A tryptophan sits in a surface loop of the target, a bacterial TPM domain-containing protein, with acidic residues and arginines around it. A 73-residue minibinder was modelled with its strands laid across this loop and the neighbouring helices. Every structure and every effect on binding described here came from computation, and none was measured.

Target sequence: MLRLIKHFFSGKWRIRSLFPEASMLAIRDRIASSEKKHRGEIVFAVEPSLDPREIIAGKTPREKAVEAFSNLRVWDTEENNGVLIYLLLADNDIEILADRGVHRAAGPEFFERICREIEEAYRKGDFLNGTLSGIDSVSQKLEELYPRDGRVDRNELPDRPAVL

Starting binder sequence: MLKFRLVEKSENIIYLYEPKINLAVRIRYDKKSGLYYLRYKLIKDKKDKYIQIDETYIADSIDKVFDYLESLQ

A model of the two together, with the target as the first chain:
């Protein structure tokens, strides 16, 4: 019942409010800048809410993040080094999904900690800096695992945040 | 039987997704060779176990590609 109400009132207008164009551009630019230092791909995606059928079925934010990982083609990079930072705004839930090699090397506790830090910033109303901090943390791990090797590496995924 | 959703389509590439088993698919058709190049990722994400299975498959017909995908269940 409460979840249905939260999702009903969490439309795309909330995304425009919490992530205005200036914030979207700042996030895009931070992702683009980080990718000069590593060979990985970082995608930030925001979904405002789930539809009622998904809520009644008990769909979790994690399950939706897996769908977003697939639908945004984060899985389809040459080096299997894509990372998705997914926000389900209605639940104020951050999920981070990484391709197999990145996930294995970093371990699940690393990404869970970043999620909690971003969520804590969001509870204080700091959506931009919380997001940027999360991107920086993921970027630092990617720099460790996939440092730039001096060869031109294609940007295989868009840097601008996806709105779902 | 798998029920794919269309994710994206271009001239010779199609992306599909099957949500019941979290199967992400890319099929590329190469006109020069007449071959279909399948890449897929099967994502199993259960509580404390996160497993990804990914491979490529090449076939000379689209029917063979989908037969192969059906075998992944």
């Amino acid at each position: 019942m409460l979840r249905l109400i939260k999702h009903f009132f969490s439309g795309k207008w909330r995304i425009r409010s919490l992530f205005p164009e200036a914030s979207m551009l700042a996030i895009r630019d931070r992702i683009a800048s980080s990718e000069k230092k590593h060979r990985g791909e970082i995608v930030f995606a925001v979904e405002p809410s789930l539809d009622p059928r998904e809520i009644i079925a008990g769909k979790t934010p994690r399950e939706k993040a897996v769908e977003a990982f697939s639908n945004l083609r984060v899985w389809d990079t040459e080096e299997n080094n894509g990372v998705l930072i997914y926000l389900l705004l209605a639940d104020n839930d951050i999920e981070i999904l990484a391709d197999r090699g990145v996930h294995r090397a970093a371990g699940p506790e690393f990404f869970e900690r970043i999620c909690r830090e971003i969520e804590e910033a969001y509870r204080k109303g700091d959506f931009l800096n919380g997001t940027l901090s999360g991107i920086d943390s993921v970027s630092q791990k990617l720099e460790e695992l996939y440092p730039r090797d001096g060869r031109v590496d294609r940007n295989e995924l868009p840097d601008r945040p996806a709105v779902l | 039987m798998l029920k794919f959703r269309l994710v994206e389509k271009s001239e010779n590439i199609i992306y599909l997704y099957e949500p019941k088993i979290n199967l992400a698919v890319r099929i590329r058709y190469d006109k020069k060779s007449g071959l279909y190049y399948l890449r897929y990722k099967l994502i199993k994400d259960k509580k404390d176990k996160y497993i990804q299975i990914d491979e490529t498959y090449i076939a000379d017909s689209i029917d063979k590609v989908f037969d192969y995908l059906e075998s992944l269940q």

Each design made replacements in the incumbent, the best binder up to that point, and was compared with it. In the starting model, the binder's Tyr15, Ala24, Arg26, Arg39 and Lys41 surrounded the target's tryptophan, Trp75.

The first design changed glutamate 8 to aspartate, valine 25 to leucine, arginine 26 to methionine and lysine 41 to isoleucine. Glu8, Arg26 and Lys41 had formed salt bridges with the target's Arg73, Asp76 and Asp99, respectively, while Val25 only grazed Trp75. If these replacements were made, binding would probably be severely compromised. No reliable pose emerged. Losing positive charges beside the target's aspartates was a plausible cause, though no one replacement could be blamed.

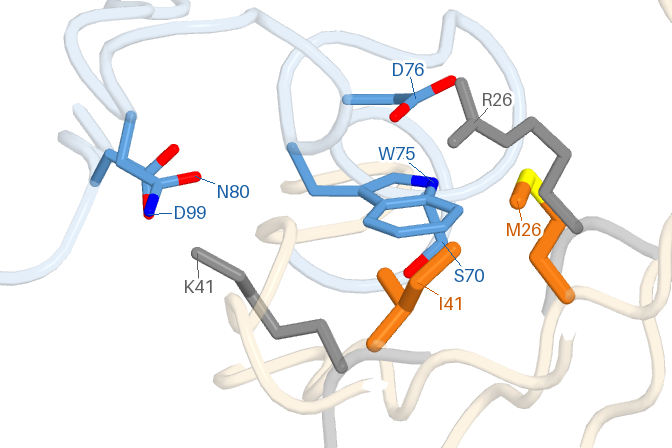
Lysine 41 to isoleucine and arginine 26 to methionine, overlaid on the incumbent's pose near target Trp75, Asp76 and Asp99, with old side chains gray, new ones orange and target residues blue. The close-ups each come from a single predicted structure, whose polar contacts are dashed; the discussion ignores those that don't recur across predictions.

Next came lysine 41 to tyrosine alone, at the residue that lay against the target's Trp75 and paired with Asp99. Introducing it sharply decreased predicted affinity, and the binder could not be placed with confidence. Lysine offers a flexible hydrocarbon stem and a charged tip, and a bulky, neutral ring probably imitated neither.

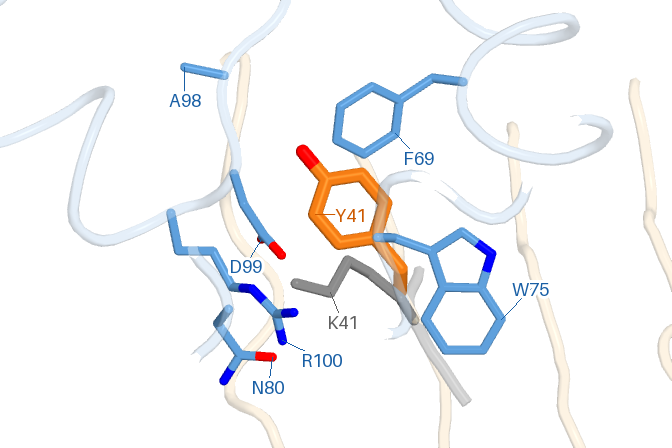
Lysine 41 to tyrosine, with target Trp75, Asn80 and Asp99.

Lysine 41 to methionine altered the same contacts with the target's Trp75 and Asp99. When introduced, it impaired modelled binding, less severely than tyrosine had, and again left the pose uncertain. Methionine resembles lysine's stem but lacks its charge, which suggested that the charge itself mattered.

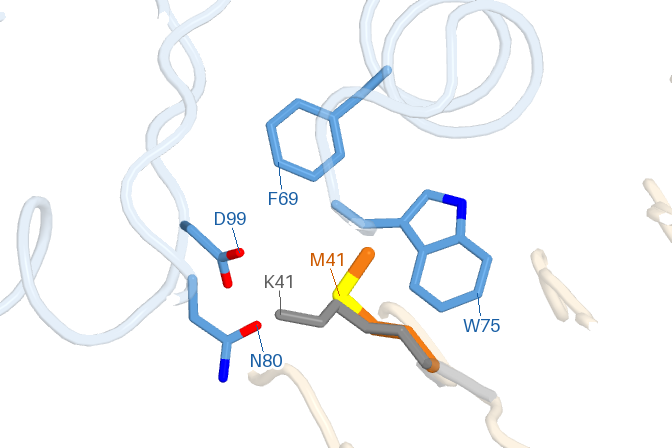
Lysine 41 to methionine, with target Phe69, Trp75 and Asp99.

Valine 7 to alanine shortened a side chain that rested on the target's Asn71. It rendered the binder less potent in the prediction, with no dependable pose. The cost may have come from lost packing, or from alanine's weaker preference for strands.

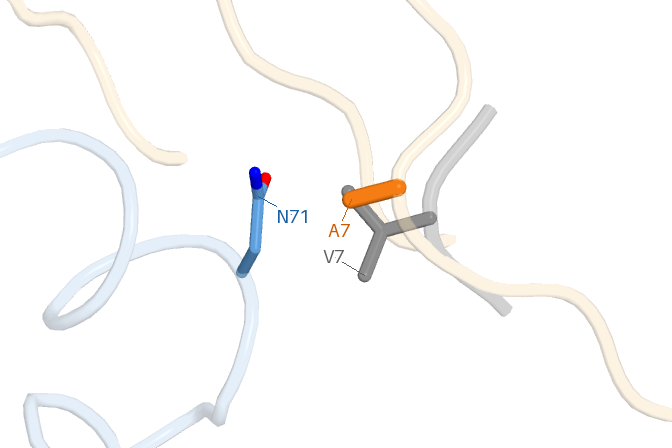
Valine 7 to alanine, with target Asn71.

Aspartate 54 to isoleucine replaced a residue that hydrogen-bonded to the target's Asn80 and formed a salt bridge with Arg100. As a variant of the incumbent, it was predicted to be a weaker binder, and its placement was unresolved. A hydrocarbon side chain can make neither interaction, so it probably suited this polar spot poorly.

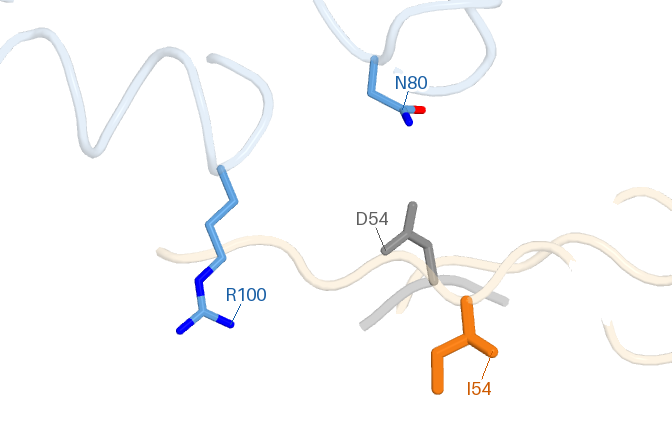
Aspartate 54 to isoleucine, with target Asn80 and Arg100.

Alanine 24 to isoleucine enlarged a residue lying against the target's Trp75. If this replacement were made, binding would probably be greatly compromised. The model settled on no trustworthy arrangement. Isoleucine branches right beside the backbone, and that shape may have fitted badly here.

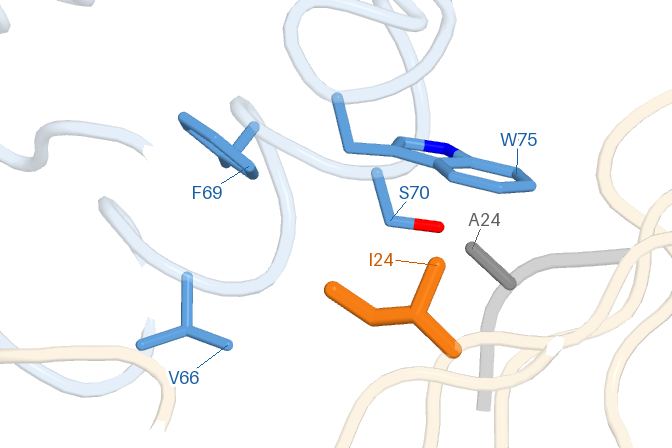
Alanine 24 to isoleucine, with target Val66, Phe69, Ser70 and Trp75.

Another design combined tyrosine 17 to phenylalanine, valine 25 to alanine, isoleucine 51 to aspartate and glutamine 52 to isoleucine. Tyr17 had leaned on the target's Glu67 and Ser70, Val25 had brushed Trp75, and Ile51 had no lasting contact. Gln52 had touched the target's Asp99 and hydrogen-bonded to the backbone of Ala98 and Arg100. Introducing the set increased predicted affinity, and this design became the incumbent.

Asp51 now formed a salt bridge with the target's Arg104, and Ile52 nestled against Phe69 and Asp99. Phe17 and Ala25 kept their predecessors' contacts. Elsewhere, the binder's Asp54 lost its salt bridge with target Arg100, and its Arg5 came near the like-charged target Lys59. The new charge pair and hydrophobic contact may have outweighed these costs, but no replacement was tested separately.

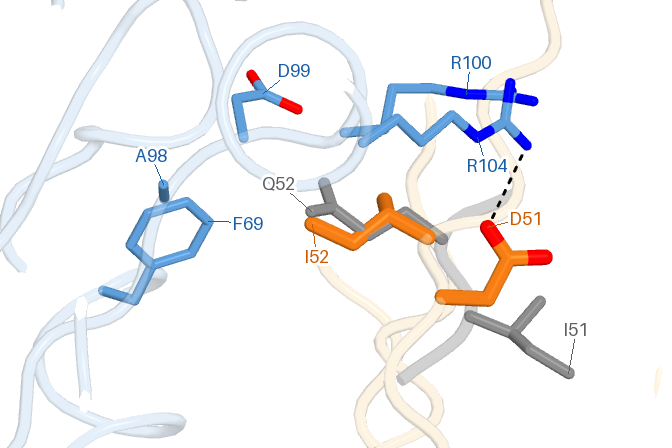
Glutamine 52 to isoleucine and isoleucine 51 to aspartate, with target Phe69, Asp99, Arg100 and Arg104.

Aspartate 54 to glutamate lengthened the side chain that still hydrogen-bonded to the target's Asn80. When introduced, it had essentially no effect on computed binding and was not kept. Glutamate made the same bond, so this position appeared to need a suitable polar group more than an exact length.

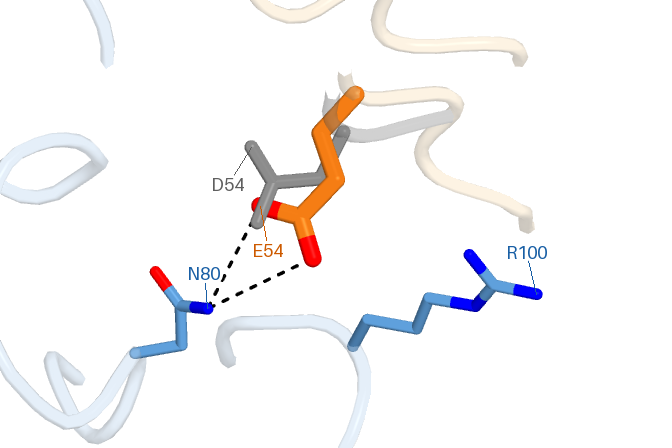
Aspartate 54 to glutamate, with target Asn80 and Arg100.

Arginine 39 to lysine altered a well-connected residue. Arg39 had lain against the target's Trp75, paired with Asp76, and hydrogen-bonded to Asn80 and the backbone of Thr77. The replacement rendered the binder less potent in the model. Lysine kept the packing and the salt bridge but lost the hydrogen bonds, and the binder's Asp54 switched from target Asn80 to Arg100. Charge alone was apparently insufficient: arginine's broad tip can donate hydrogen bonds to several spread-out partners at once.

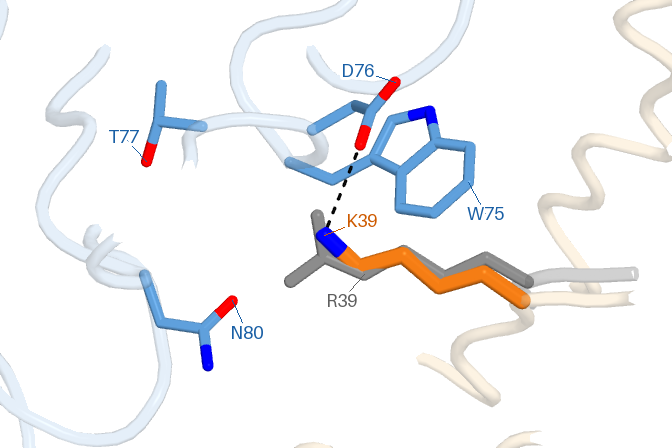
Arginine 39 to lysine, with target Trp75, Asp76, Thr77 and Asn80.

The next design carried arginine 5 to lysine, valine 7 to glycine, glutamate 8 to arginine and isoleucine 52 to phenylalanine. Arg5 and Glu8 had paired with the target's Glu67 and Arg73, Val7 had touched Asn71, and Ile52 had touched Phe69 and Asp99. As a variant of the incumbent, it was expected to be a far weaker binder, and it had no credible pose. Reversing the charge opposite the target's Arg73 and putting flexible glycine in a strand were both possible causes.

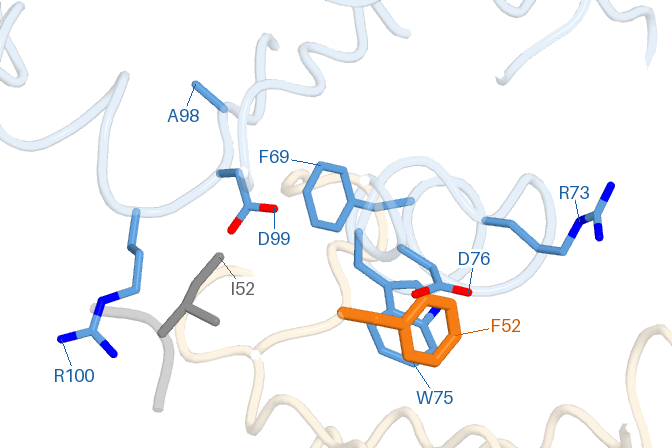
Isoleucine 52 to phenylalanine, overlaid on the incumbent's pose near target Phe69, Asp99 and Arg100.

Arginine 39 to leucine, lysine 41 to serine, aspartate 45 to glutamate and isoleucine 52 to asparagine followed together. Arg39 and Lys41 had gripped the target's Trp75 and Asn80 while pairing with Asp76 and Asp99, respectively. Asp45 had paired with target Arg62, and Ile52 had rested on Phe69 and Asp99. If all were made, binding would probably be badly compromised. The pose was indeterminate. Losing both basic residues could explain this, consistent with their single replacements, though the other changes may have contributed.

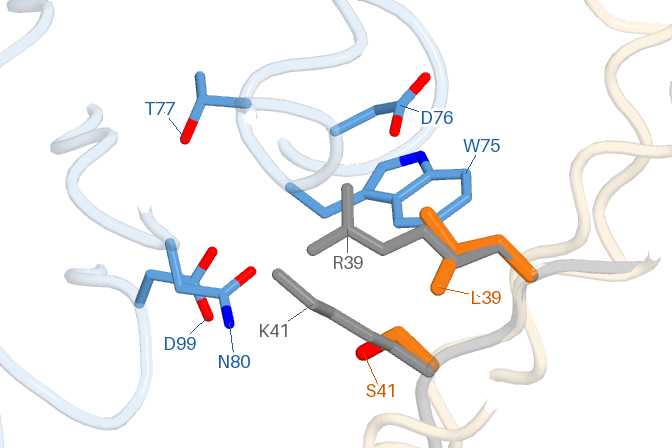
Arginine 39 to leucine and lysine 41 to serine, overlaid on the incumbent's pose near target Trp75, Asp76, Asn80 and Asp99.

Aspartate 45 to tyrosine replaced a residue that lay against the target's Arg62 and formed a salt bridge with it. Introducing it increased predicted affinity, making this design the incumbent. Tyrosine packed against both Arg62 and Val66 of the target. The binder's Asp48 took over the salt bridge, the backbone of its Lys47 hydrogen-bonded to Arg62, and its Lys41 added packing with target Asp99. The ring probably helped by covering more surface while a neighbour supplied the charge.

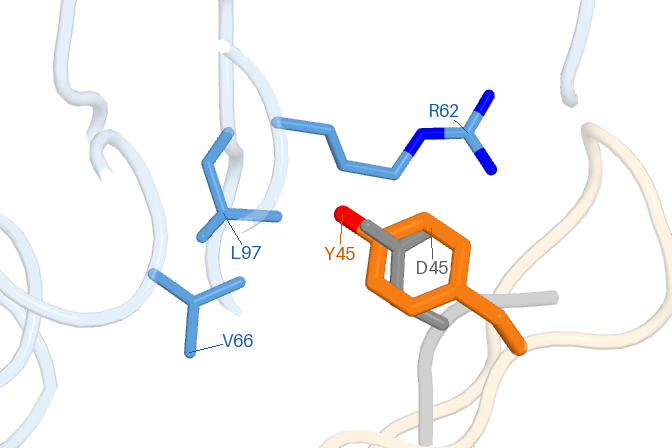
Aspartate 45 to tyrosine, with target Arg62, Val66 and Leu97.

Alanine 24 to phenylalanine returned to the small residue against the target's Trp75. When introduced, it had no appreciable effect on predicted binding, and alanine stayed. The ring reached the target's Val66, Phe69 and Ser70 as well as Trp75. However, the binder's Ile43 lost touch with target Phe69, and its Lys47 and Asp48 let go of Arg62, so gains and losses may have cancelled. Size alone thus seemed a poor explanation for isoleucine's earlier result, although the incumbent had since changed.

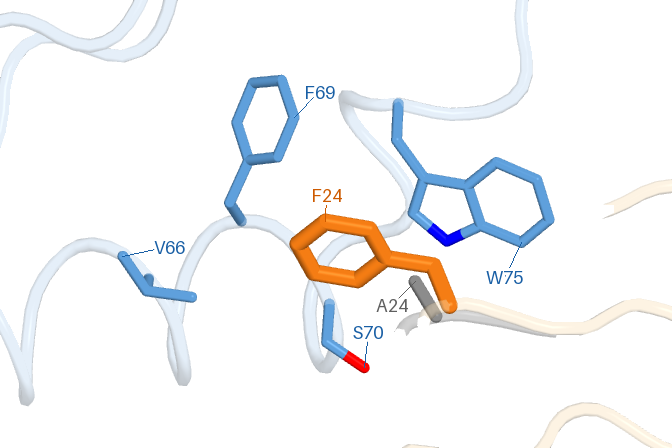
Alanine 24 to phenylalanine, with target Val66, Phe69, Ser70 and Trp75.

Valine 7 to phenylalanine, asparagine 22 to histidine, arginine 26 to alanine and lysine 41 to arginine were then combined. Val7 and Asn22 had touched the target's Asn71 and Val66. Arg26 had contacted target Trp75 and Asp76, and Lys41 had engaged Trp75, Asn80 and Asp99. The combination rendered the binder much less potent in the prediction, with no convincing pose. Removing Arg26's salt bridge or crowding position 41 might have been responsible, but the effects could not be separated.

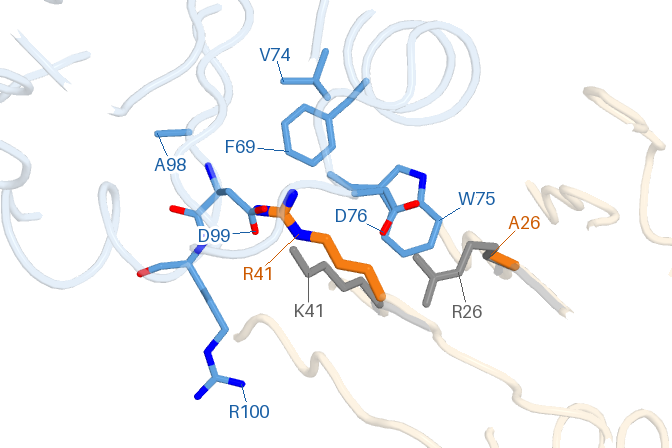
Lysine 41 to arginine and arginine 26 to alanine, overlaid on the incumbent's pose near target Trp75, Asp76 and Asp99.

Another design made arginine 5 to lysine, arginine 39 to serine, aspartate 48 to serine and aspartate 54 to asparagine. On the target, Arg5 had paired with Glu67, Arg39 had held the loop from Trp75 to Asn80, Asp48 had paired with Arg62, and Asp54 had met Asn80 and Arg100. As a variant of the incumbent, it was computed to be a much weaker binder. Lys5, Ser39 and Asn54 only skimmed the target's Glu67, Trp75 and Arg100, respectively, and Ser48 made no persistent contact. The combined loss of salt bridges and hydrogen bonds probably explained the drop.

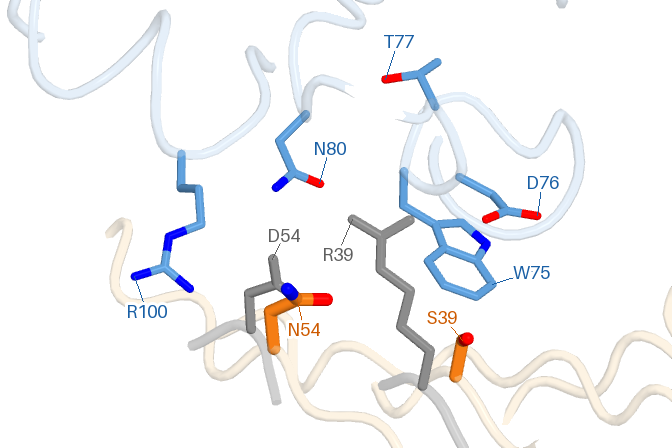
Arginine 39 to serine and aspartate 54 to asparagine, with target Trp75, Asp76, Asn80 and Arg100.

Leucine 42 to isoleucine changed a strand residue that had no regular contact with the target. If this replacement were made, binding would probably be improved, and the design became the incumbent. Isoleucine made no steady contact either, so the contacts did not explain the gain. Its preference for strands may have stabilized the segment carrying the binder's Lys41 and Ile43.

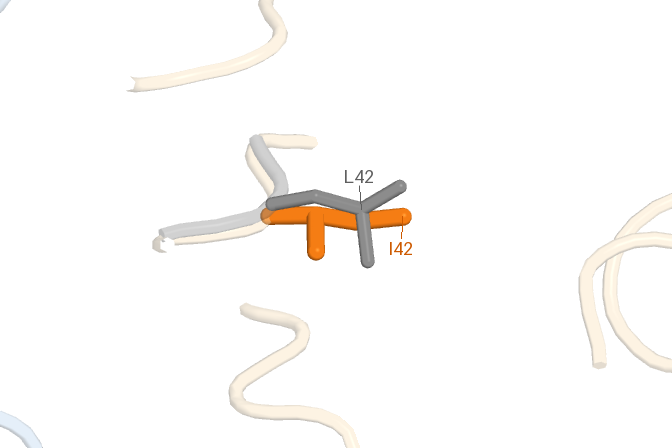
Leucine 42 to isoleucine, with no target residue close enough to be drawn.

Tyrosine 45 to aspartate restored the original residue where the ring had covered the target's Arg62 and Val66. Introducing it decreased predicted affinity, so tyrosine stayed. Aspartate regained its salt bridge with target Arg62 but did not reach Val66. The binder's Phe17 also lost contact with Val66, and its Lys47 and Asp48 released Arg62. This supported the inference that aromatic packing served better here than a direct charge pair.

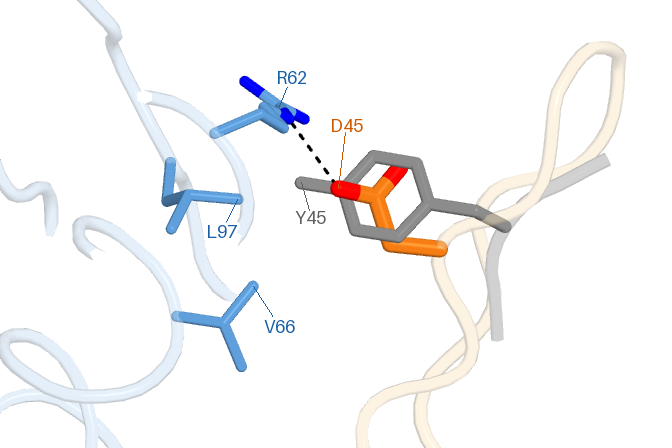
Tyrosine 45 to aspartate, with target Arg62, Val66 and Leu97.

The best design overall was the one that introduced leucine 42 to isoleucine. It also carried tyrosine 17 to phenylalanine, valine 25 to alanine, aspartate 45 to tyrosine, isoleucine 51 to aspartate and glutamine 52 to isoleucine. It was predicted to bind far better than the starting binder, with a confidently modelled interface.

Final binder sequence: MLKFRLVEKSENIIYLFEPKINLAARIRYDKKSGLYYLRYKIIKYKKDKYDIIDETYIADSIDKVFDYLESLQ

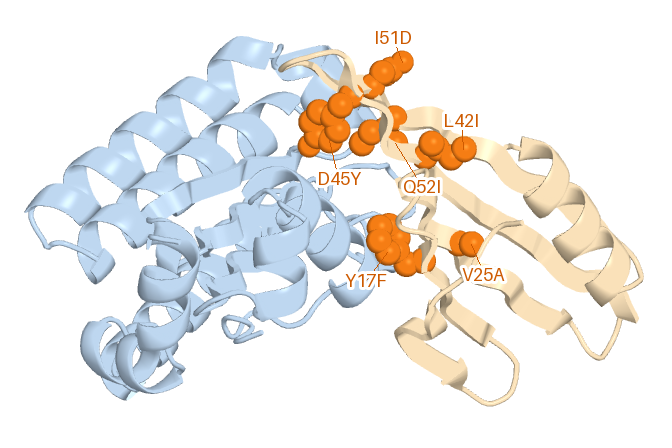
The whole final complex, with the target pale blue, the binder pale orange and side chains that differ from the start as orange spheres.

The predictions favored a binder that surrounded the target's Trp75 with long, positively charged side chains that also satisfied the nearby polar groups. That meant arginine at 39 for the target's Asp76, Thr77 and Asn80, and lysine at 41 for Asp99. The binder's Tyr15 and Arg26 completed this cluster, though neither was tested alone. Farther out, the predictions favored tyrosine at 45 over the target's Arg62 and Val66, either acidic residue at 54 beside Asn80, valine at 7 against Asn71, and isoleucine within the strand at 42. Phe17, Ala25, Asp51 and Ile52 in the binder were supported only as a group.

The predictions argued against neutral residues at binder position 41, even a charge-preserving swap to lysine at 39, isoleucine at 54, and trimming valine 7. At 24, alanine or phenylalanine was acceptable, while isoleucine was best avoided.